# Exploring a nanobody interface with a deaminase domain

The target is a CMP/dCMP-type deaminase domain-containing protein: MNLIRLAIRQAVRSQCRHRVGAVLAAGSRVVVASSNKYRNSPLIDHRNSTFHAEDAALRRARGAPVSMVFVARVNAACVPMLARPCPRCVDRLSQAGVLRAYYTAGPNTVEVLEIPPLRSRTGSA

The starting binder is a nanobody: QVQLQESGGGLVQPGGSLRLSCAASGSVSGIRARGWYRQPPGKQREWVATIRDDGITFYADSVKGRFAISRDNAKNTVYLQMNDLKPEDTAVYYCNALINGRISWGQGTQVTVSS

The site has a largely nonpolar loop, Ala76 to Pro80, with Arg19, Val74, Pro107 and Asn108 nearby, and a helical stretch bearing Arg5, Ile8, Arg9 and Val12. The nanobody meets the loop with all three CDRs and part of its framework, while CDR3 also reaches the helix. Numbering is sequential along each chain and follows no antibody scheme.

All structures and binding effects here are computed, and would need experiments to confirm them. Each round is compared with the template, the best design so far.

## Round 1: R102P

R102P makes the modelled interaction much weaker. Arg102 in CDR3 rests against the target's Arg5 despite their like charges, whereas the variant has no reliable placement. Proline removes that repulsion, but may restrict the backbone in a way CDR3 cannot accommodate.

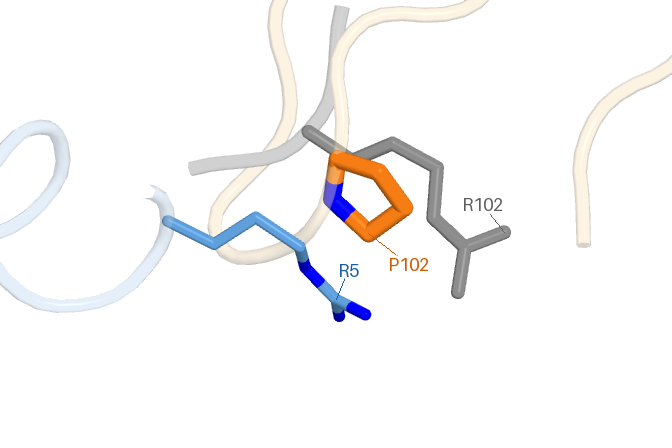
R102P near target Arg5, overlaid on the earlier pose, with the old side chain gray, the new one orange and target residues blue. Only one of the repeated predictions is pictured each time, with dashes for its possible hydrogen bonds; the text goes by what most predictions agree on, which may be fewer bonds.

## Round 2: N100R

With N100R, the modelled interaction weakens sharply. Asn100 in CDR3 only grazes the target's Arg5 and Arg9. The variant's position is uncertain, but adding positive charge beside those arginines is a plausible cost.

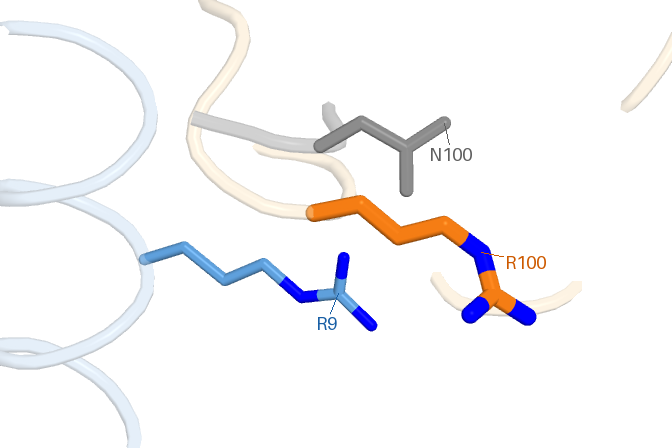
N100R beside target Arg9.

## Round 3: T50M

T50M also leaves the modelled interaction far weaker. Thr50 in CDR2 sits against the target's Ala77 and hydrogen-bonds to its backbone. Methionine is longer and lacks the hydroxyl, which may explain why no convincing complex emerges.

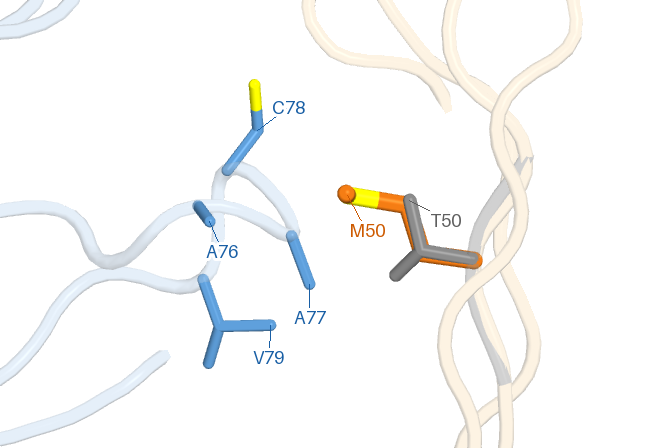
T50M superimposed on the earlier pose, with target Ala76 to Val79.

## Round 4: R52Y/N100P

Together, R52Y/N100P greatly weaken the modelled interaction. Arg52 in CDR2 hydrogen-bonds to the backbone of target Ala76 and leans on Cys78. Tyrosine might lose that bond, and proline might distort CDR3, but the variant is not reliably placed and the effects cannot be separated.

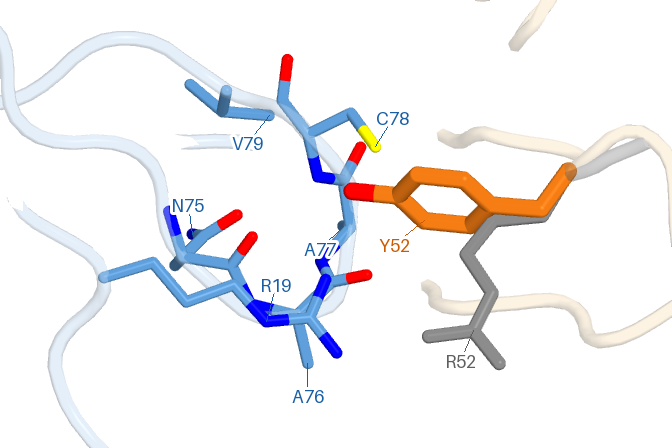
R52Y overlaid on the earlier pose, with target Arg19 and Asn75 to Val79.

## Round 5: G101Y

The modelled interaction gets much weaker with G101Y. Gly101 in CDR3 skims Arg5, Ile8 and Arg9 on the target helix. Tyrosine yields no clear binding mode, perhaps because the ring lacks room or because the loop needs glycine's flexibility.

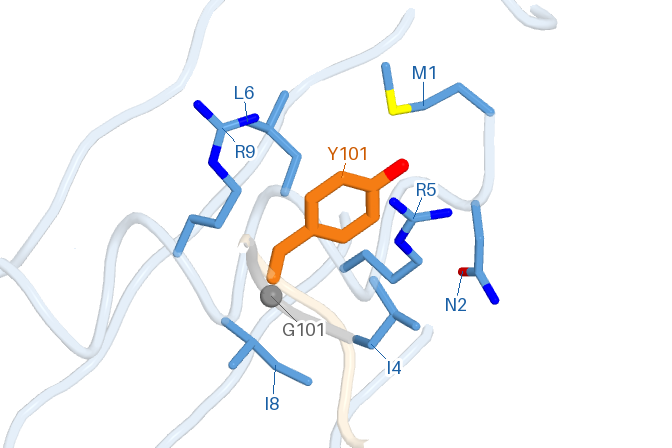
G101Y on the earlier pose, with target residues including Arg5, Ile8 and Arg9.

## Round 6: L98F

L98F weakens the modelled interaction severely. Leu98 in CDR3 lies against the target's Cys78, and no dependable arrangement appears with phenylalanine. Both side chains are hydrophobic, so the likely problem is the ring's size or shape.

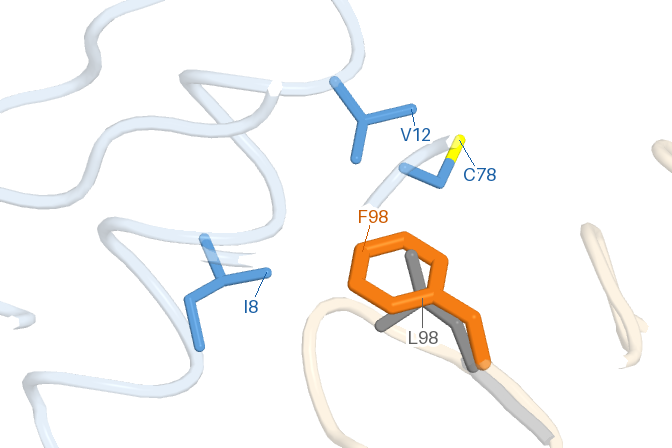
L98F on the earlier pose, among target Ile8, Val12 and Cys78.

## Round 7: I103V

After I103V, the modelled interaction is weaker. Ile103 in CDR3 touches the target's Pro80. Valine is one carbon smaller and may cover that ring less well, though the variant's contacts are uncertain.

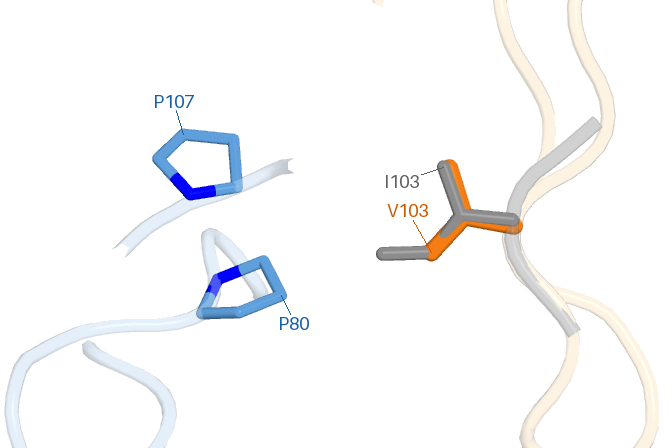
I103V with target Pro80 and Pro107.

## Round 8: R52E

R52E gives a far weaker modelled interaction. The binder's Arg52 lies near the target's Arg19, so reversing its charge looks attractive, yet no trustworthy pose results. Glutamate's side chain cannot donate a hydrogen bond to the target's Ala76 backbone, and that bond and the Cys78 packing probably outweigh the repulsion.

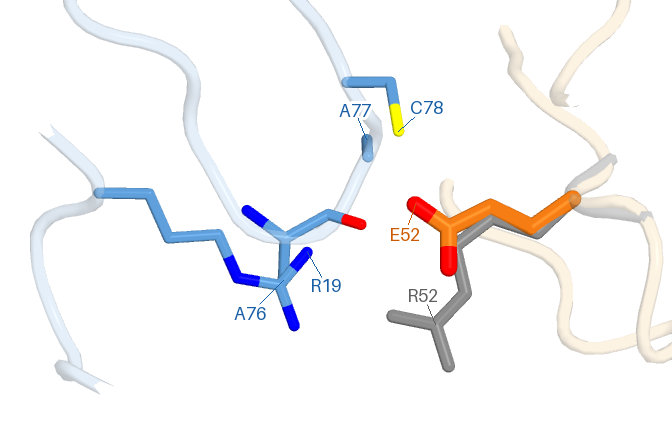
R52E overlaid on the earlier pose, with target Arg19 and Ala76 to Cys78.

## Round 9: I103Y

With I103Y, the modelled interaction gets stronger. Tyrosine keeps isoleucine's contact with target Pro80, reaches Ile8 and hydrogen-bonds to the backbone of Cys78. The ring appears to bridge helix and loop while its hydroxyl supplies a polar anchor. This variant becomes the template.

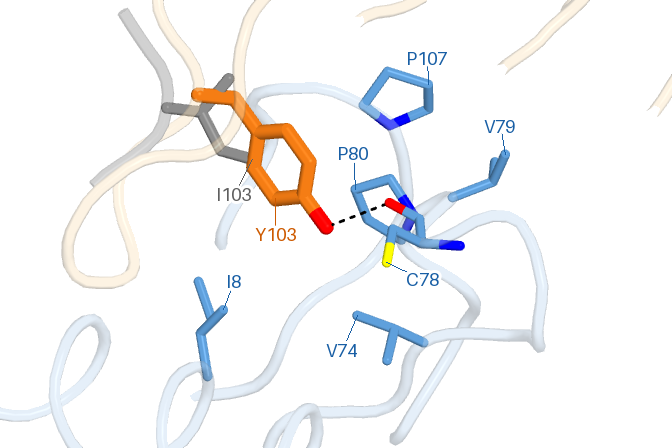
I103Y among target Ile8, Val74, Cys78 to Pro80, and Pro107.

## Round 10: R52T/N100D

R52T/N100D makes the modelled interaction much weaker, leaving the binding mode unresolved. Aspartate could in principle complement the target's Arg5 and Arg9, but threonine is probably too short to replace arginine against target Ala76 and Cys78. Either substitution could be responsible.

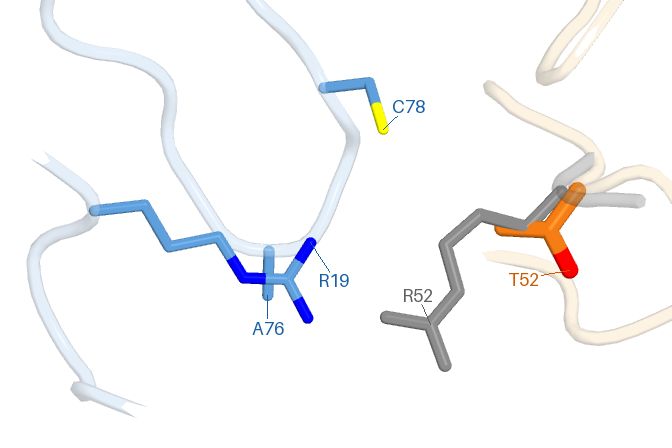
R52T on the earlier pose, with target Arg19, Ala76 and Cys78.

## Round 11: R102Q

R102Q leaves the modelled interaction essentially unchanged. Glutamine lies against the target's Arg5 as arginine does, without the like charge. That repulsion therefore seems to cost little, and the template keeps Arg102.

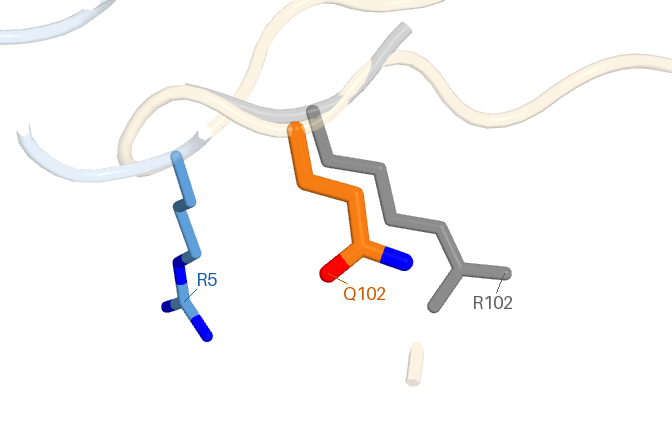
R102Q beside target Arg5.

## Round 12: T50M/N100Y

The modelled interaction is far weaker with T50M/N100Y, and the nanobody cannot be placed with confidence. Methionine again removes the hydroxyl facing target Ala77. Given round 3, that alone could suffice, so little can be inferred about tyrosine near the target's Arg5 and Arg9.

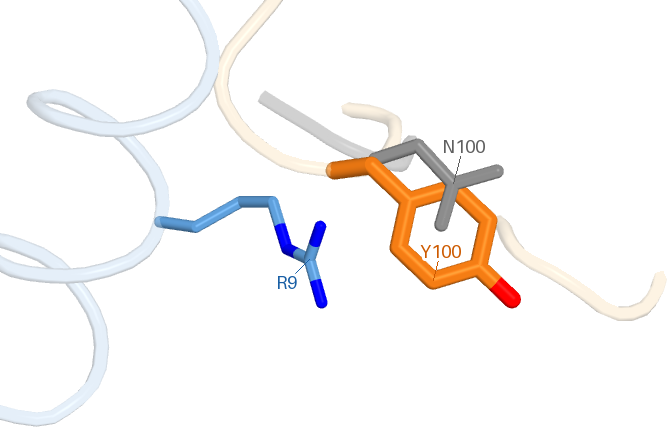
N100Y superimposed on the earlier pose, near target Arg9.

## Round 13: R52A/L98I

R52A/L98I sharply weakens the modelled interaction. Both original residues touch the target's Cys78. Alanine gives up arginine's reach to target Ala76, while isoleucine moves the branch point at position 98. With no reliable pose, the loss cannot be apportioned.

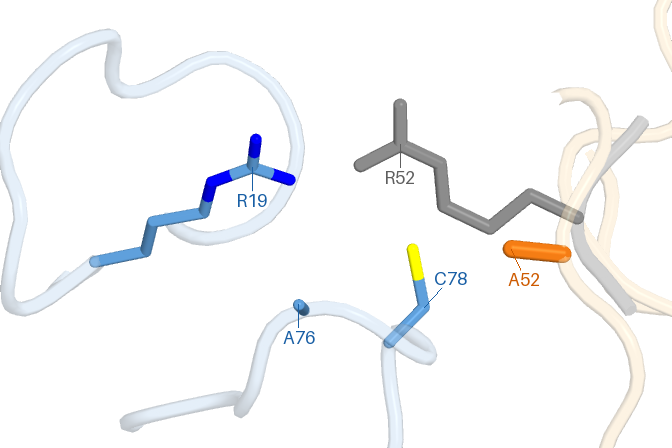
R52A with target Arg19, Ala76 and Cys78.

## Round 14: N100G/R102Y

N100G/R102Y yields a weaker modelled interaction. Glycine still brushes the target's Arg5 and Arg9, and tyrosine takes over arginine's packing against target Arg5. These nearly unchanged contacts do not explain the decline.

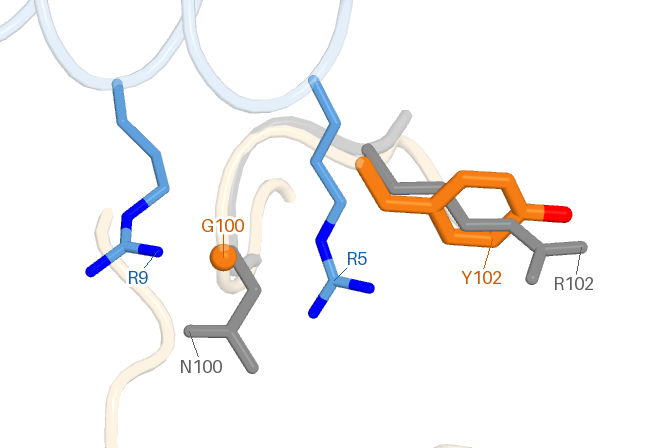
N100G/R102Y beside target Arg5 and Arg9.

## Round 15: Y103D

Y103D greatly weakens the modelled interaction. The binder loses the tyrosine that spans target Ile8 and Pro80 and bonds to Cys78, and no clear pose remains. A short, charged side chain is probably costly to bury on this nonpolar patch.

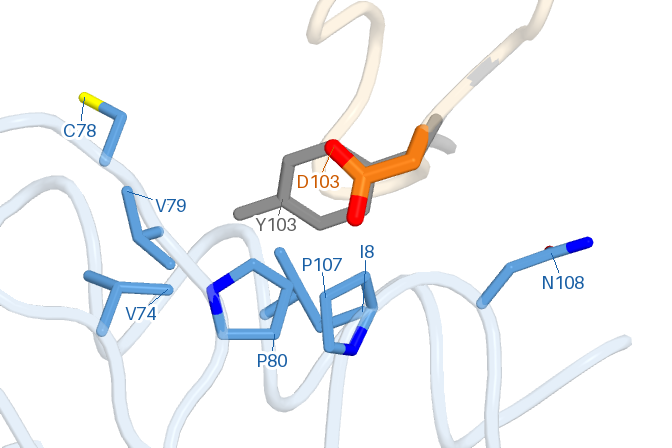
Y103D on the earlier pose, with target residues including Ile8, Cys78 and Pro80.

## Round 16: Y103E

With Y103E, the modelled interaction is likewise much weaker and the placement doubtful. Glutamate reaches farther than aspartate, but presumably pays the same price for shedding water, and it has no ring to lay against target Ile8 and Pro80.

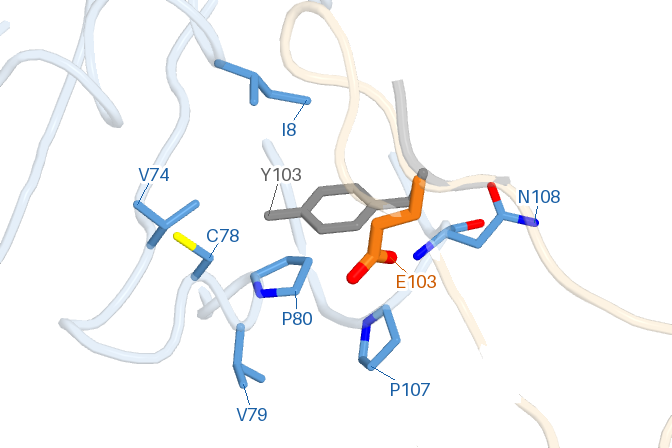
Y103E overlaid on the earlier pose, with target residues including Ile8, Cys78 and Pro80.

## Round 17: R32K/I99K

R32K/I99K strengthens the modelled interaction. In CDR1, Arg32 only grazes the target's Val12, whereas lysine settles against it, plausibly through its methylene chain. Position 99 in CDR3 makes no consistent target contact before or after. The new packing may explain the gain, but neither substitution is tested alone. Both enter the template.

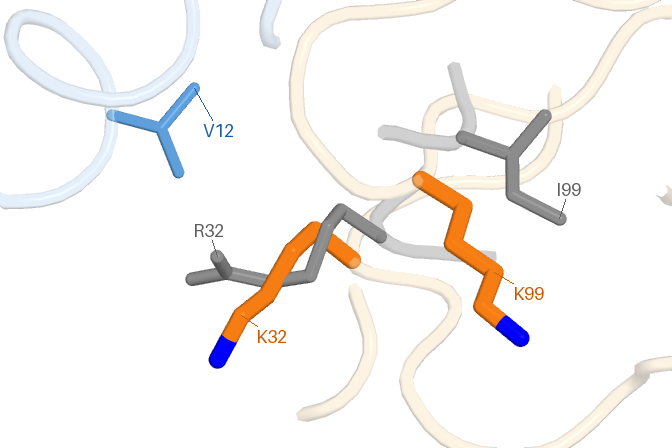
R32K/I99K with target Val12.

## Round 18: A33R/G101D

The modelled interaction becomes far weaker with A33R/G101D. Ala33 in CDR1 touches the target's Cys78, and the binder's Gly101 skims the helix. Arginine may crowd the target loop, or aspartate may disturb CDR3; the variant's pose is too uncertain to say which.

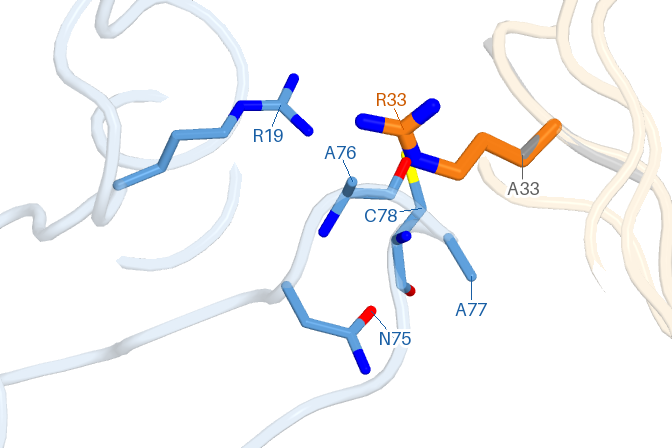
A33R on the earlier pose, with target Arg19 and Asn75 to Cys78.

## Round 19: T50I

T50I makes the modelled interaction much weaker. The nanobody adopts a different pose, with Ile50 against target Pro65 in place of threonine's packing and hydrogen bond at Ala77. Isoleucine is branched like threonine but, like methionine, is larger and lacks the hydroxyl, suggesting that small size, hydrogen bonding or both matter here.

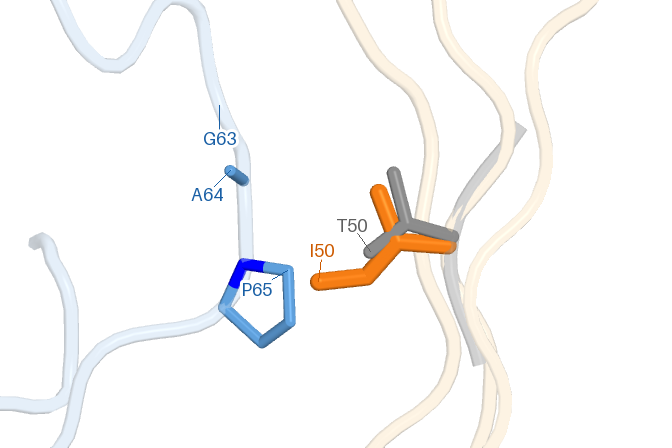
T50I with the old binder overlaid on the new pose, near target Gly63, Ala64 and Pro65.

## The resulting design: R32K/I99K/I103Y

The best design overall carries R32K/I99K/I103Y: QVQLQESGGGLVQPGGSLRLSCAASGSVSGIKARGWYRQPPGKQREWVATIRDDGITFYADSVKGRFAISRDNAKNTVYLQMNDLKPEDTAVYYCNALKNGRYSWGQGTQVTVSS

Its modelled interaction is much stronger than the starting nanobody's, and the interface is predicted with moderate confidence.

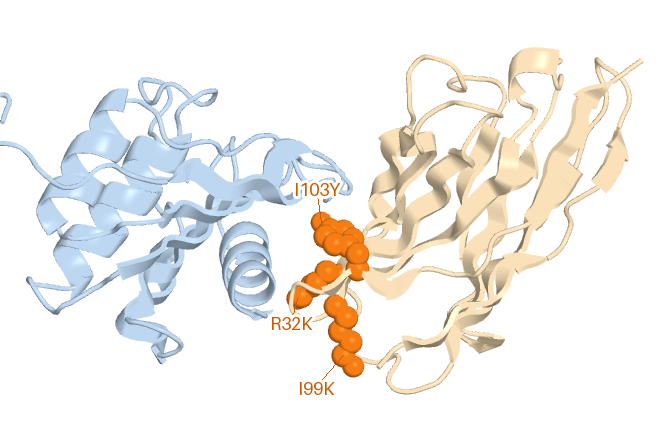
The final complex, with the target pale blue, the binder pale orange and the side chains changed by R32K/I99K/I103Y as orange spheres.

## What this target wants from a binder

The predictions favor a close fit around the target's Ala76 to Pro80 loop, secured by hydrogen bonds to its backbone. On the binder, that means a small hydroxyl-bearing threonine at 50, a long arginine donor at 52 and a tyrosine at 103 that also reaches the helix. Ala33 and Leu98 provide compact nonpolar packing against target Cys78. The binder's Trp47 and Phe58 add aromatic cover, though neither is varied here.

Along the helix, the favored binder has Lys32 against target Val12, introduced together with Lys99, and keeps Asn100 and Gly101. Position 102 accepts arginine or glutamine.

The predictions argue against acidic or smaller residues at 103, added bulk at 50, 98 or 101, arginine at 100 and proline at 102. They also discourage replacing Arg52 just to relieve a like charge: on this surface, shape and backbone hydrogen bonds appear to count for more than charge matching.